# Side-chain swaps in a minibinder against a hydrogenase maturation protease

A glutamate, set in a helix between an isoleucine and a histidine, stands out on the surface of this target, a hydrogenase maturation protease from Pseudomonadota. Several isoleucines lie nearby, making a site where charge and hydrophobic surface meet.

Target sequence: MSAASGNGVRPVVVFAIGNPSRGDDAIGPLIYARLTAWLDAQGLAESFDLYEDFQLQIEHAIDLKGRQMALFIDAGDNTPGPFTFSRIAPHEGIAHTSHALPPESVLQVYRQIEGEEPPPAFVLCVRGEQFGLGKPPGAAAESHIEQAWAFLAEICHPPELAVWMKAAAVA

Starting binder, 74 residues: RRRRRREFYGDHLSDSEAEELIAKLLKFVEDHERALEEADDDDDDEERRRELEIWIQIFERLIPYLERRLEERQ

Folding the sequences together gives this model.
Amino acid sequence: MSAASGNGVRPVVVFAIGNPSRGDDAIGPLIYARLTAWLDAQGLAESFDLYEDFQLQIEHAIDLKGRQMALFIDAGDNTPGPFTFSRIAPHEGIAHTSHALPPESVLQVYRQIEGEEPPPAFVLCVRGEQFGLGKPPGAAAESHIEQAWAFLAEICHPPELAVWMKAAAVA
Amino acid sequence: RRRRRREFYGDHLSDSEAEELIAKLLKFVEDHERALEEADDDDDDEERRRELEIWIQIFERLIPYLERRLEERQ
Repeated sequence: MSAASGNGVRPVVVFAIGNPSRGDDAIGPLIYARLTAWLDAQGLAESFDLYEDFQLQIEHAIDLKGRQMALFIDAGDNTPGPFTFSRIAPHEGIAHTSHALPPESVLQVYRQIEGEEPPPAFVLCVRGEQFGLGKPPGAAAESHIEQAWAFLAEICHPPELAVWMKAAAVA
Repeated sequence: RRRRRREFYGDHLSDSEAEELIAKLLKFVEDHERALEEADDDDDDEERRRELEIWIQIFERLIPYLERRLEERQ
């Protein structure tokens, strides 16, 4: 049973990304809502800080400090269905700040501003099919969400780095 | 009854940790601006100049973000 880390910060930070008004881009927000409620019900909320946003921003790097693990949740139309779970590393160069940042760039911002390696970071990318404005998520996306949810519930109960490393190595 | 949701990232930092980060970012701006000035006499690496400018923009965006957080907590 993991308590907060020795610095009093919750050990896992989660960034759920997506625009709920754009079809399957609602995947991130939907998982955010389900995970939030489920962690409370499981008595695990003290192990997680969860954030929801439309897109990653440079300021997200600030909230990596002191964490044991970071999880980015988003949707993608190039991701094999139903979802992928992978470990990521900081991008060696600087990304544009005028576009949505990939999570690797958020890690690079952290590395630069803190002068240390970011915590181990992972991406749960759920396959989406359509991202039109004003559209609800489709039936395929709902199926992909359920499958990703089963996986997510398994690895968050409780969250352990060794488990996440093994799960990401198999992907 | 409900606790206020976190409105910005970095809310877990203490005031002193945020102040230390601001000071570090200000130093980074100074160091990068100096590097950019030194590169102005030699423009054979426009990618390096562009990268320095992007980092300055990032640091200068983070500073007021953190300052607003400190002001809102006081």

The binder met the target with an N-terminal loop and two helices, and both the loop and helix 2 reached that glutamate, target E59. All structures and binding outcomes here were computed, and none was measured in the laboratory. Each mutant was built from, and compared with, the best design so far, called the reference.

## R6→K, E7→P, W55→L and R61→E

In the binder's loop, R6 touched target Y51 and formed a salt bridge with target D63, while E7 had no steady partner. On helix 2, W55 lay against target I94, Q108, V109 and Q112, and R61 engaged target Q57, I58 and E59.

Computed binding went down sharply, and the mutant could not be placed reliably. Shrinking the tryptophan and putting an acid opposite target E59 were both plausible causes, though neither was isolated.

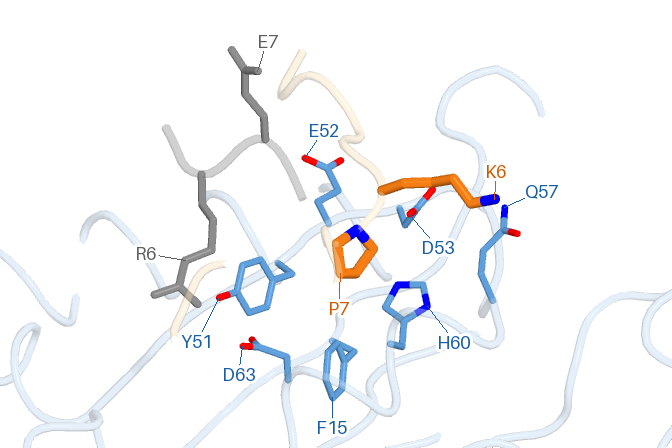
R6→K and E7→P laid onto the reference pose near target Y51, E52 and D63, with old side chains gray, new ones orange and target residues blue. Here and below, any dashes link polar atoms that lie close in one sampled model; a bond that most other predictions lack is treated as absent in the text.

## H12→E, E51→V, W55→Y and L62→R

Loop residue H12 touched target V9 and hydrogen-bonded to target D63 and the K65 backbone. On helix 2, E51 was free, W55 covered the patch around target V109, and L62 nestled among target I58, E59, I62 and I113.

The result was a large predicted loss, with a different pose. Binder E12 now met target F54, V51 and Y55 both reached target Q112, and R62 paired with target E59. Placing a charge among the isoleucines may have helped displace the binder.

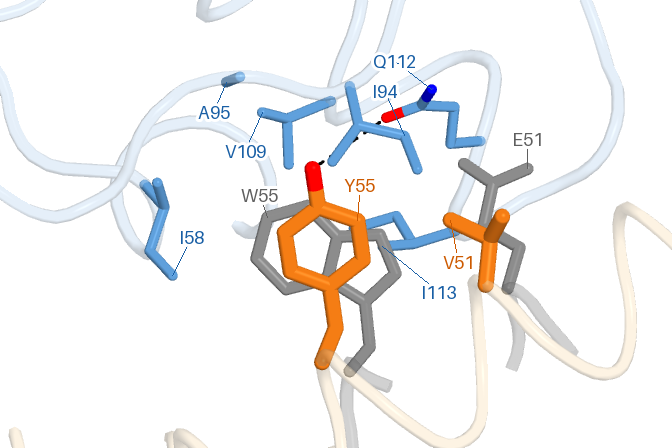
W55→Y and E51→V, with the old binder laid onto the new pose, near target I94, V109 and Q112.

## Y9→Q, H12→E, K24→L and E51→L

The binder's Y9 rested on target F15, Y51, E59, H60 and D63, with hydrogen bonds to target D53 and H60. H12 bonded to target D63, K24 on helix 1 formed a salt bridge with target E114, and E51 had no lasting contact.

This mutant ranked far worse, with no dependable placement. Disturbing the loop and removing a helix 1 salt bridge together may have been too much.

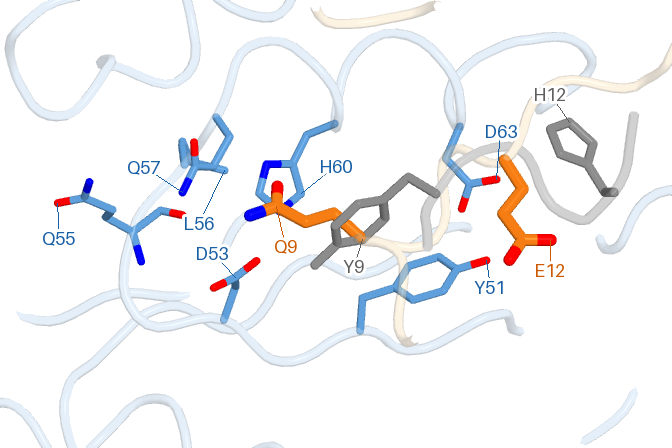
Y9→Q and H12→E laid onto the reference pose near target Y51, D53, H60 and D63.

## K24→Q, I58→M, Y65→R and L66→F

Binder K24 paired with target E114. Along helix 2, the binder's I58 fitted against target I58, I94, T97 and V109, Y65 covered target E59 and I62, and L66 also touched target I62.

Predicted binding was greatly reduced, and the binder's position became uncertain. The swaps reshaped much of the hydrophobic face, which perhaps no longer matched the target's isoleucines.

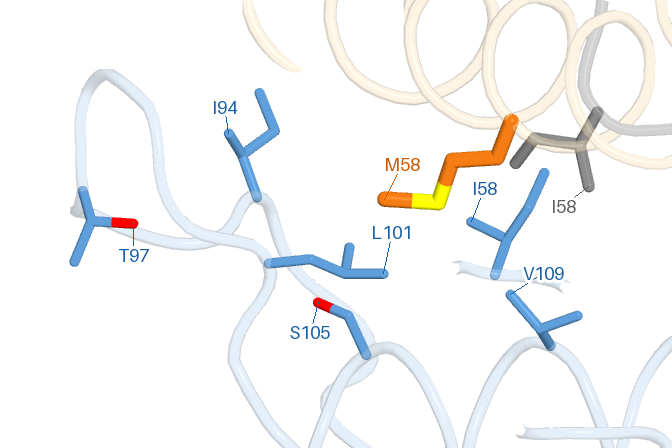
I58→M in the binder, near target I58, I94, T97 and V109.

## Y9→D, K24→W, L25→Y and W55→S

These swaps spanned the interface: Y9 by target H60, K24 by target E114, L25 against target I113, and W55 over target V109.

The mutant was predicted to bind far worse and adopted another pose. Binder D9 and Y25 had no steady partners, W24 lay on target P136 and P137, and S55 only grazed target A33. With so many anchors changed, no single swap could be blamed.

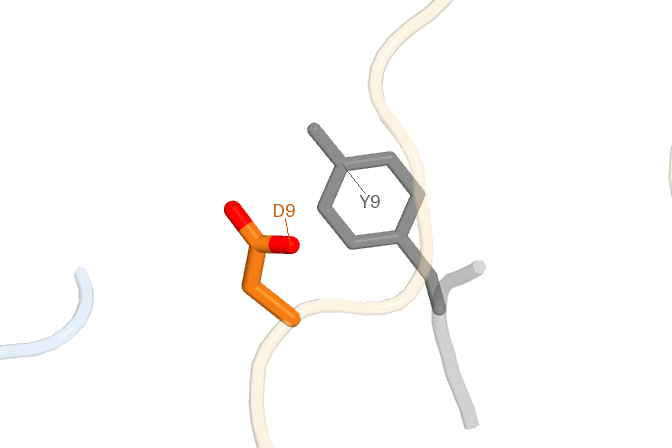
Y9→D, with the old binder laid onto the new pose and no target residue close enough to draw.

## F28→L

F28, on the binder's helix 1, leaned on target I113.

Computed binding went up, and this mutant became the reference. L28 kept the contact with target I113. Elsewhere, binder H12 gained contact with target R67, and K24 came near the like-charged target K65. The smaller leucine may have let the helix settle more comfortably, although the contacts gave no clear explanation.

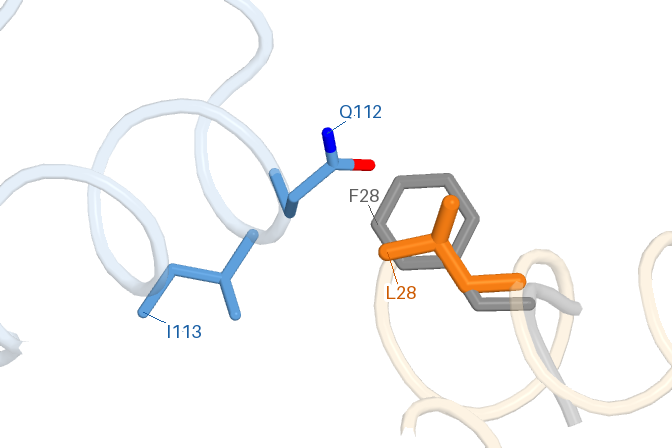
F28→L near target Q112 and I113.

## H12→D

Binder H12 now touched target V9, D63 and R67, and retained its hydrogen bonds to target D63 and the K65 backbone.

The swap brought a predicted loss and was dropped. D12 still touched target V9, but lost the hydrogen bonds and sat near the negative target D49. Binder L13 and L21 also lost contact with target K65 and I113, respectively. An acid probably suits this acidic neighborhood poorly, consistent with both mutants carrying H12→E.

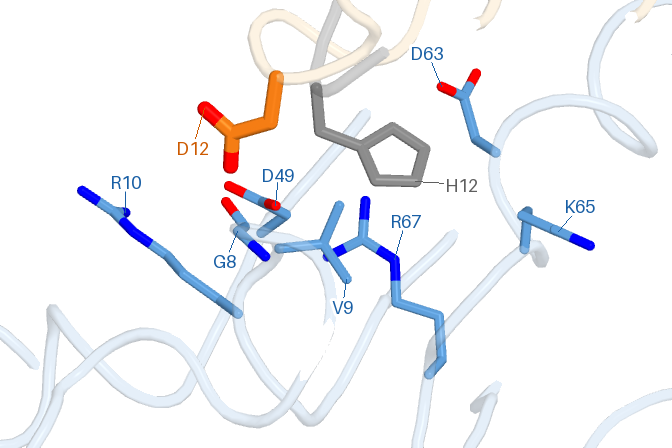
H12→D near target V9, D49, D63 and K65.

## R6→K, E7→P, F8→Q and Y9→P

In the reference loop, R6 only brushed target Y51, E7 was free, and F8 grazed target D63. Y9 lay against target F15, Y51, E59 and H60, hydrogen-bonding to target D53 and H60.

This mutant ranked better and became the reference, carrying these swaps forward with F28→L. K6 formed a salt bridge with target E52, P7 settled on target Y51, Q8 brushed that same ring, and P9 lay against target E59 and H60. Binder L13 moved from target K65 to I62, and K24 gained target I113, while H12 let go of target K65 and R67.

Prolines restrict the backbone, so a stiffer loop may have outweighed the lost tyrosine contacts, but the credit belonged to the group. R6→K and E7→P had also appeared in the first mutant, which cast more suspicion on its helix swaps.

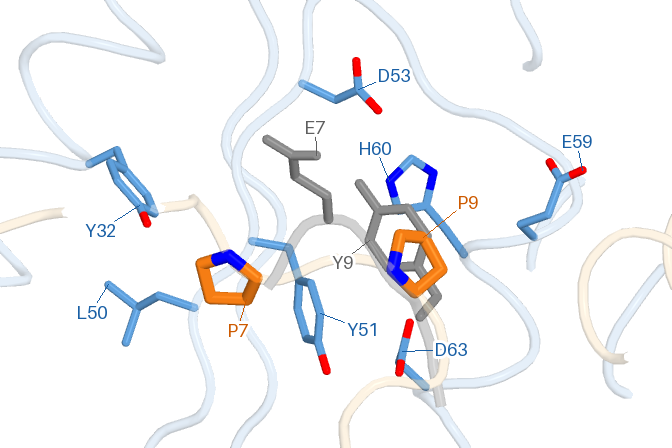
Y9→P and E7→P near target Y51, E59 and H60.

## K6→Q, K24→E, L25→F and I54→M

Binder K6 and K24 formed salt bridges with target E52 and E114, respectively. K24 and L25 touched target I113, and I54 on helix 2 touched target I94.

Computed binding fell steeply. Q6 kept a hydrogen bond to target E52, F25 stayed on target I113, and M54 shifted to target A95. E24 faced the like charge of target E114, while binder L21, L28 and L62 lost isoleucine contacts. Repulsion may have loosened the neighboring hydrophobic contacts.

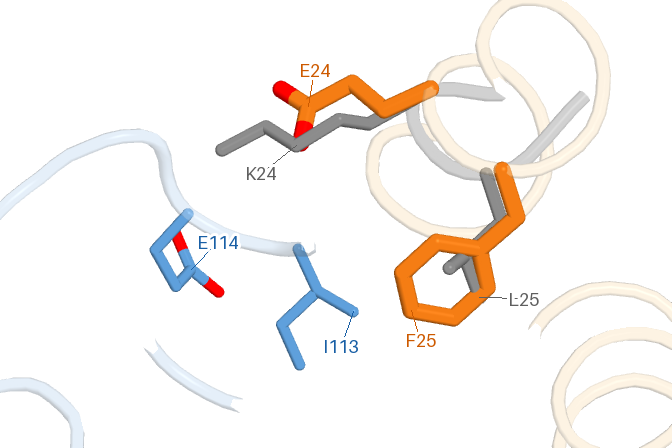
K24→E and L25→F near target I113 and E114.

## E20→A

E20, on the binder's helix 1, had no steady contact with the target.

Predicted binding was essentially unchanged, and the reference stayed. A20 found no partner either, suggesting that this side chain mattered little to the interface.

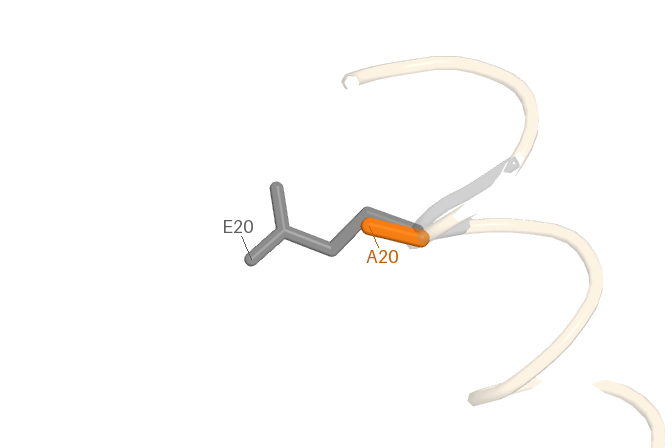
E20→A, with no target residue close enough to draw.

## E51→Q

Binder E51, on helix 2, likewise had no lasting partner.

The mutant ranked about the same and was not kept. Q51 touched target G93 and hydrogen-bonded to the target I94 backbone, while binder R50 bonded to the target A95 backbone. Such peripheral bonds may merely replace bonds to water.

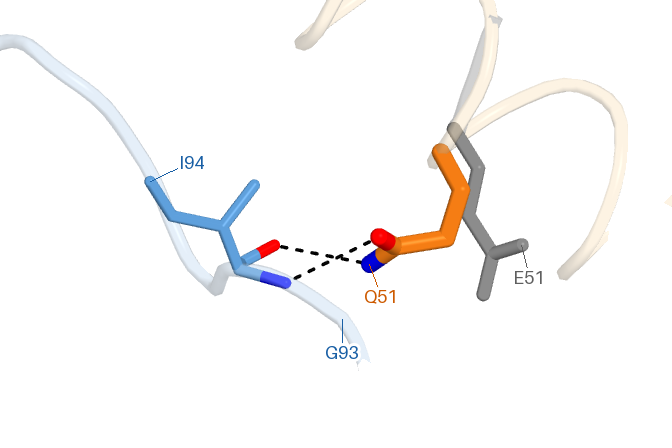
E51→Q near target G93 and I94.

## E17→G, W55→F, R61→Q and P64→A

Binder E17 on helix 1 and P64 on helix 2 were free. W55 covered target I94, Q108, V109 and Q112, and R61 touched target I58, hydrogen-bonded to target Q57 and formed a salt bridge with target E59.

Computed binding held about level, leaving the reference in place. F55 retained the tryptophan's partners except target Q108. Q61 stayed on target I58 and hydrogen-bonded to target E59, and binder L62 gained target I62. G17 and A64 remained free. A smaller ring and a neutral hydrogen-bond donor apparently sufficed in this combination.

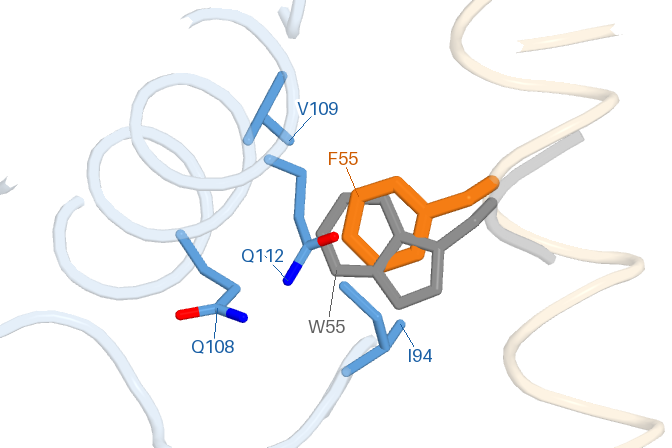
W55→F near target I94, Q108, V109 and Q112.

## L13→Y, I54→K, W55→F and L66→M

Binder L13 in the loop and L66 on helix 2 both touched target I62. I54 and W55 shared target I94, with W55 extending to target Q108, V109 and Q112.

There was no clear predicted gain or loss, and the swaps were set aside. Y13 touched target I62 and bonded to its backbone, K54 bonded to the target I94 backbone, and F55 held target I94 and Q112. At target I62, binder M66 made only slight contact, Y65 withdrew and P9 arrived. These exchanges may have roughly cancelled.

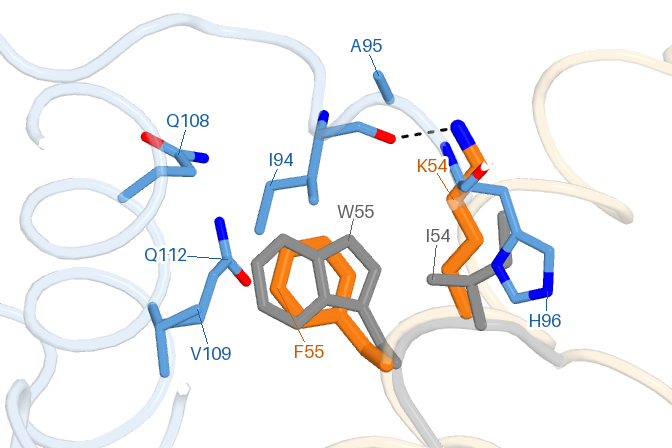
W55→F and I54→K near target I94, A95 and Q112.

## E53→R

E53, on the binder's helix 2, made no steady target contact.

Reversing its charge left predicted binding about where it was, so the reference stood. R53 also lacked a partner, which probably explained the indifference.

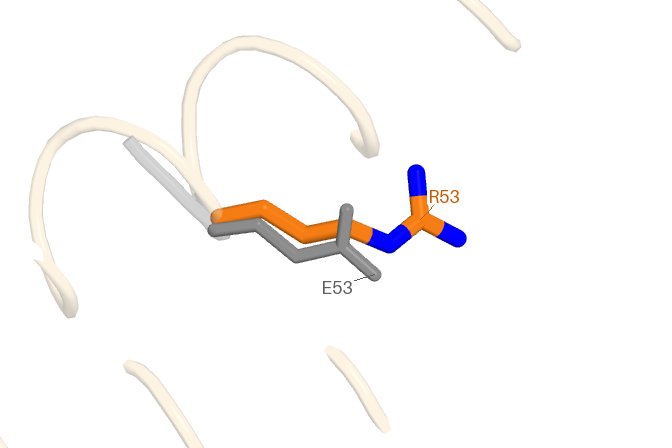
E53→R, with no target residue close enough to draw.

## R1→S

R1, at the tip of the binder's loop, had no regular partner on the target.

The mutant was predicted to bind about as well and was not adopted. S1 stayed free too, so the terminal side chain seemed dispensable.

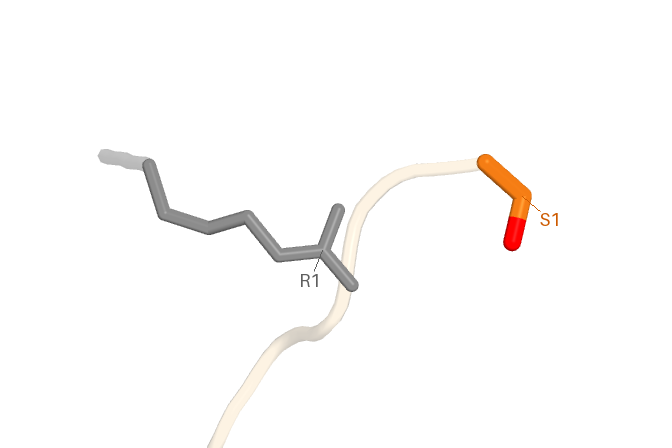
R1→S, with the old binder laid onto the new pose and no target residue close enough to draw.

## P9→L, G10→Y, W55→L and Y65→R

Binder P9 rested on target E59 and H60, and the G10 backbone hydrogen-bonded to target D63. W55 covered the patch around target V109, and Y65 lay over target E59 and I62.

A large predicted loss followed, and the reference was retained. L9 kept only target E59, Y10 had no steady contact, and L55 held only target I94 and Q112. R65 gained a salt bridge with target E59 but left target I62. Binder L13 also left target I62, and R61 lost its bond to target Q57. Replacing proline and glycine may have distorted the loop, though W55→L and Y65→R had each appeared in an earlier steep decline.

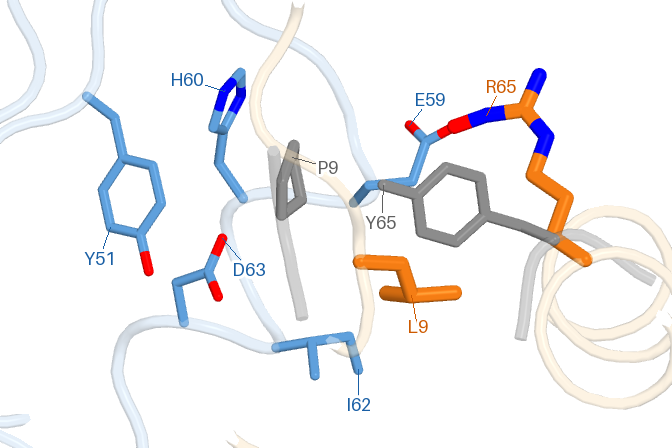
P9→L and Y65→R near target E59, H60 and I62.

## What the predictions favor against this target

The best design combined F28→L with R6→K, E7→P, F8→Q and Y9→P. It ranked far better than the start, with a confidently predicted interface.

Final binder: RRRRRKPQPGDHLSDSEAEELIAKLLKLVEDHERALEEADDDDDDEERRRELEIWIQIFERLIPYLERRLEERQ

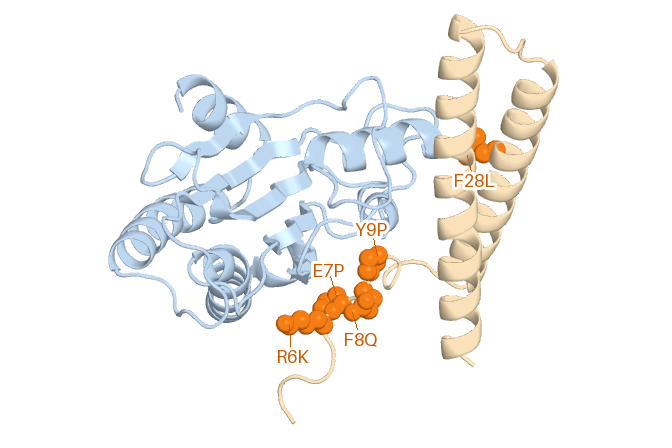
The final complex, with the target pale blue, the binder pale orange and side chains that differ from the start as orange spheres.

The predictions favored hydrophobic cover for the target's isoleucines. Binder L25, L28, F59 and L62 met target I113, while L13, L21, Y65 and L66 met target I62, and the binder's I58 met target I58, I94 and V109. Leucine outranked phenylalanine at binder position 28. Position 55 seemed to suit a large nonpolar ring, tryptophan or phenylalanine. Leucine, serine and tyrosine appeared there only in much poorer mutants, always alongside other swaps.

Around this core, the favored design answered the target's acids with positive charges or hydrogen-bond donors: K6 for target E52, H12 and the G10 backbone for target D63, K24 for target E114, and R61 for target E59, where glutamine was tolerated in one combination. Its loop laid P7 and P9 against target Y51 and H60. Binder positions 1, 20, 51 and 53 accepted single swaps with little effect.

The clearest thing to avoid was an acid at binder position 12. On the weaker evidence of combined swaps, the predictions also argued against replacing K24 or G10, placing an acid at position 61, and trading L62 or Y65 for arginine, even when that added a salt bridge.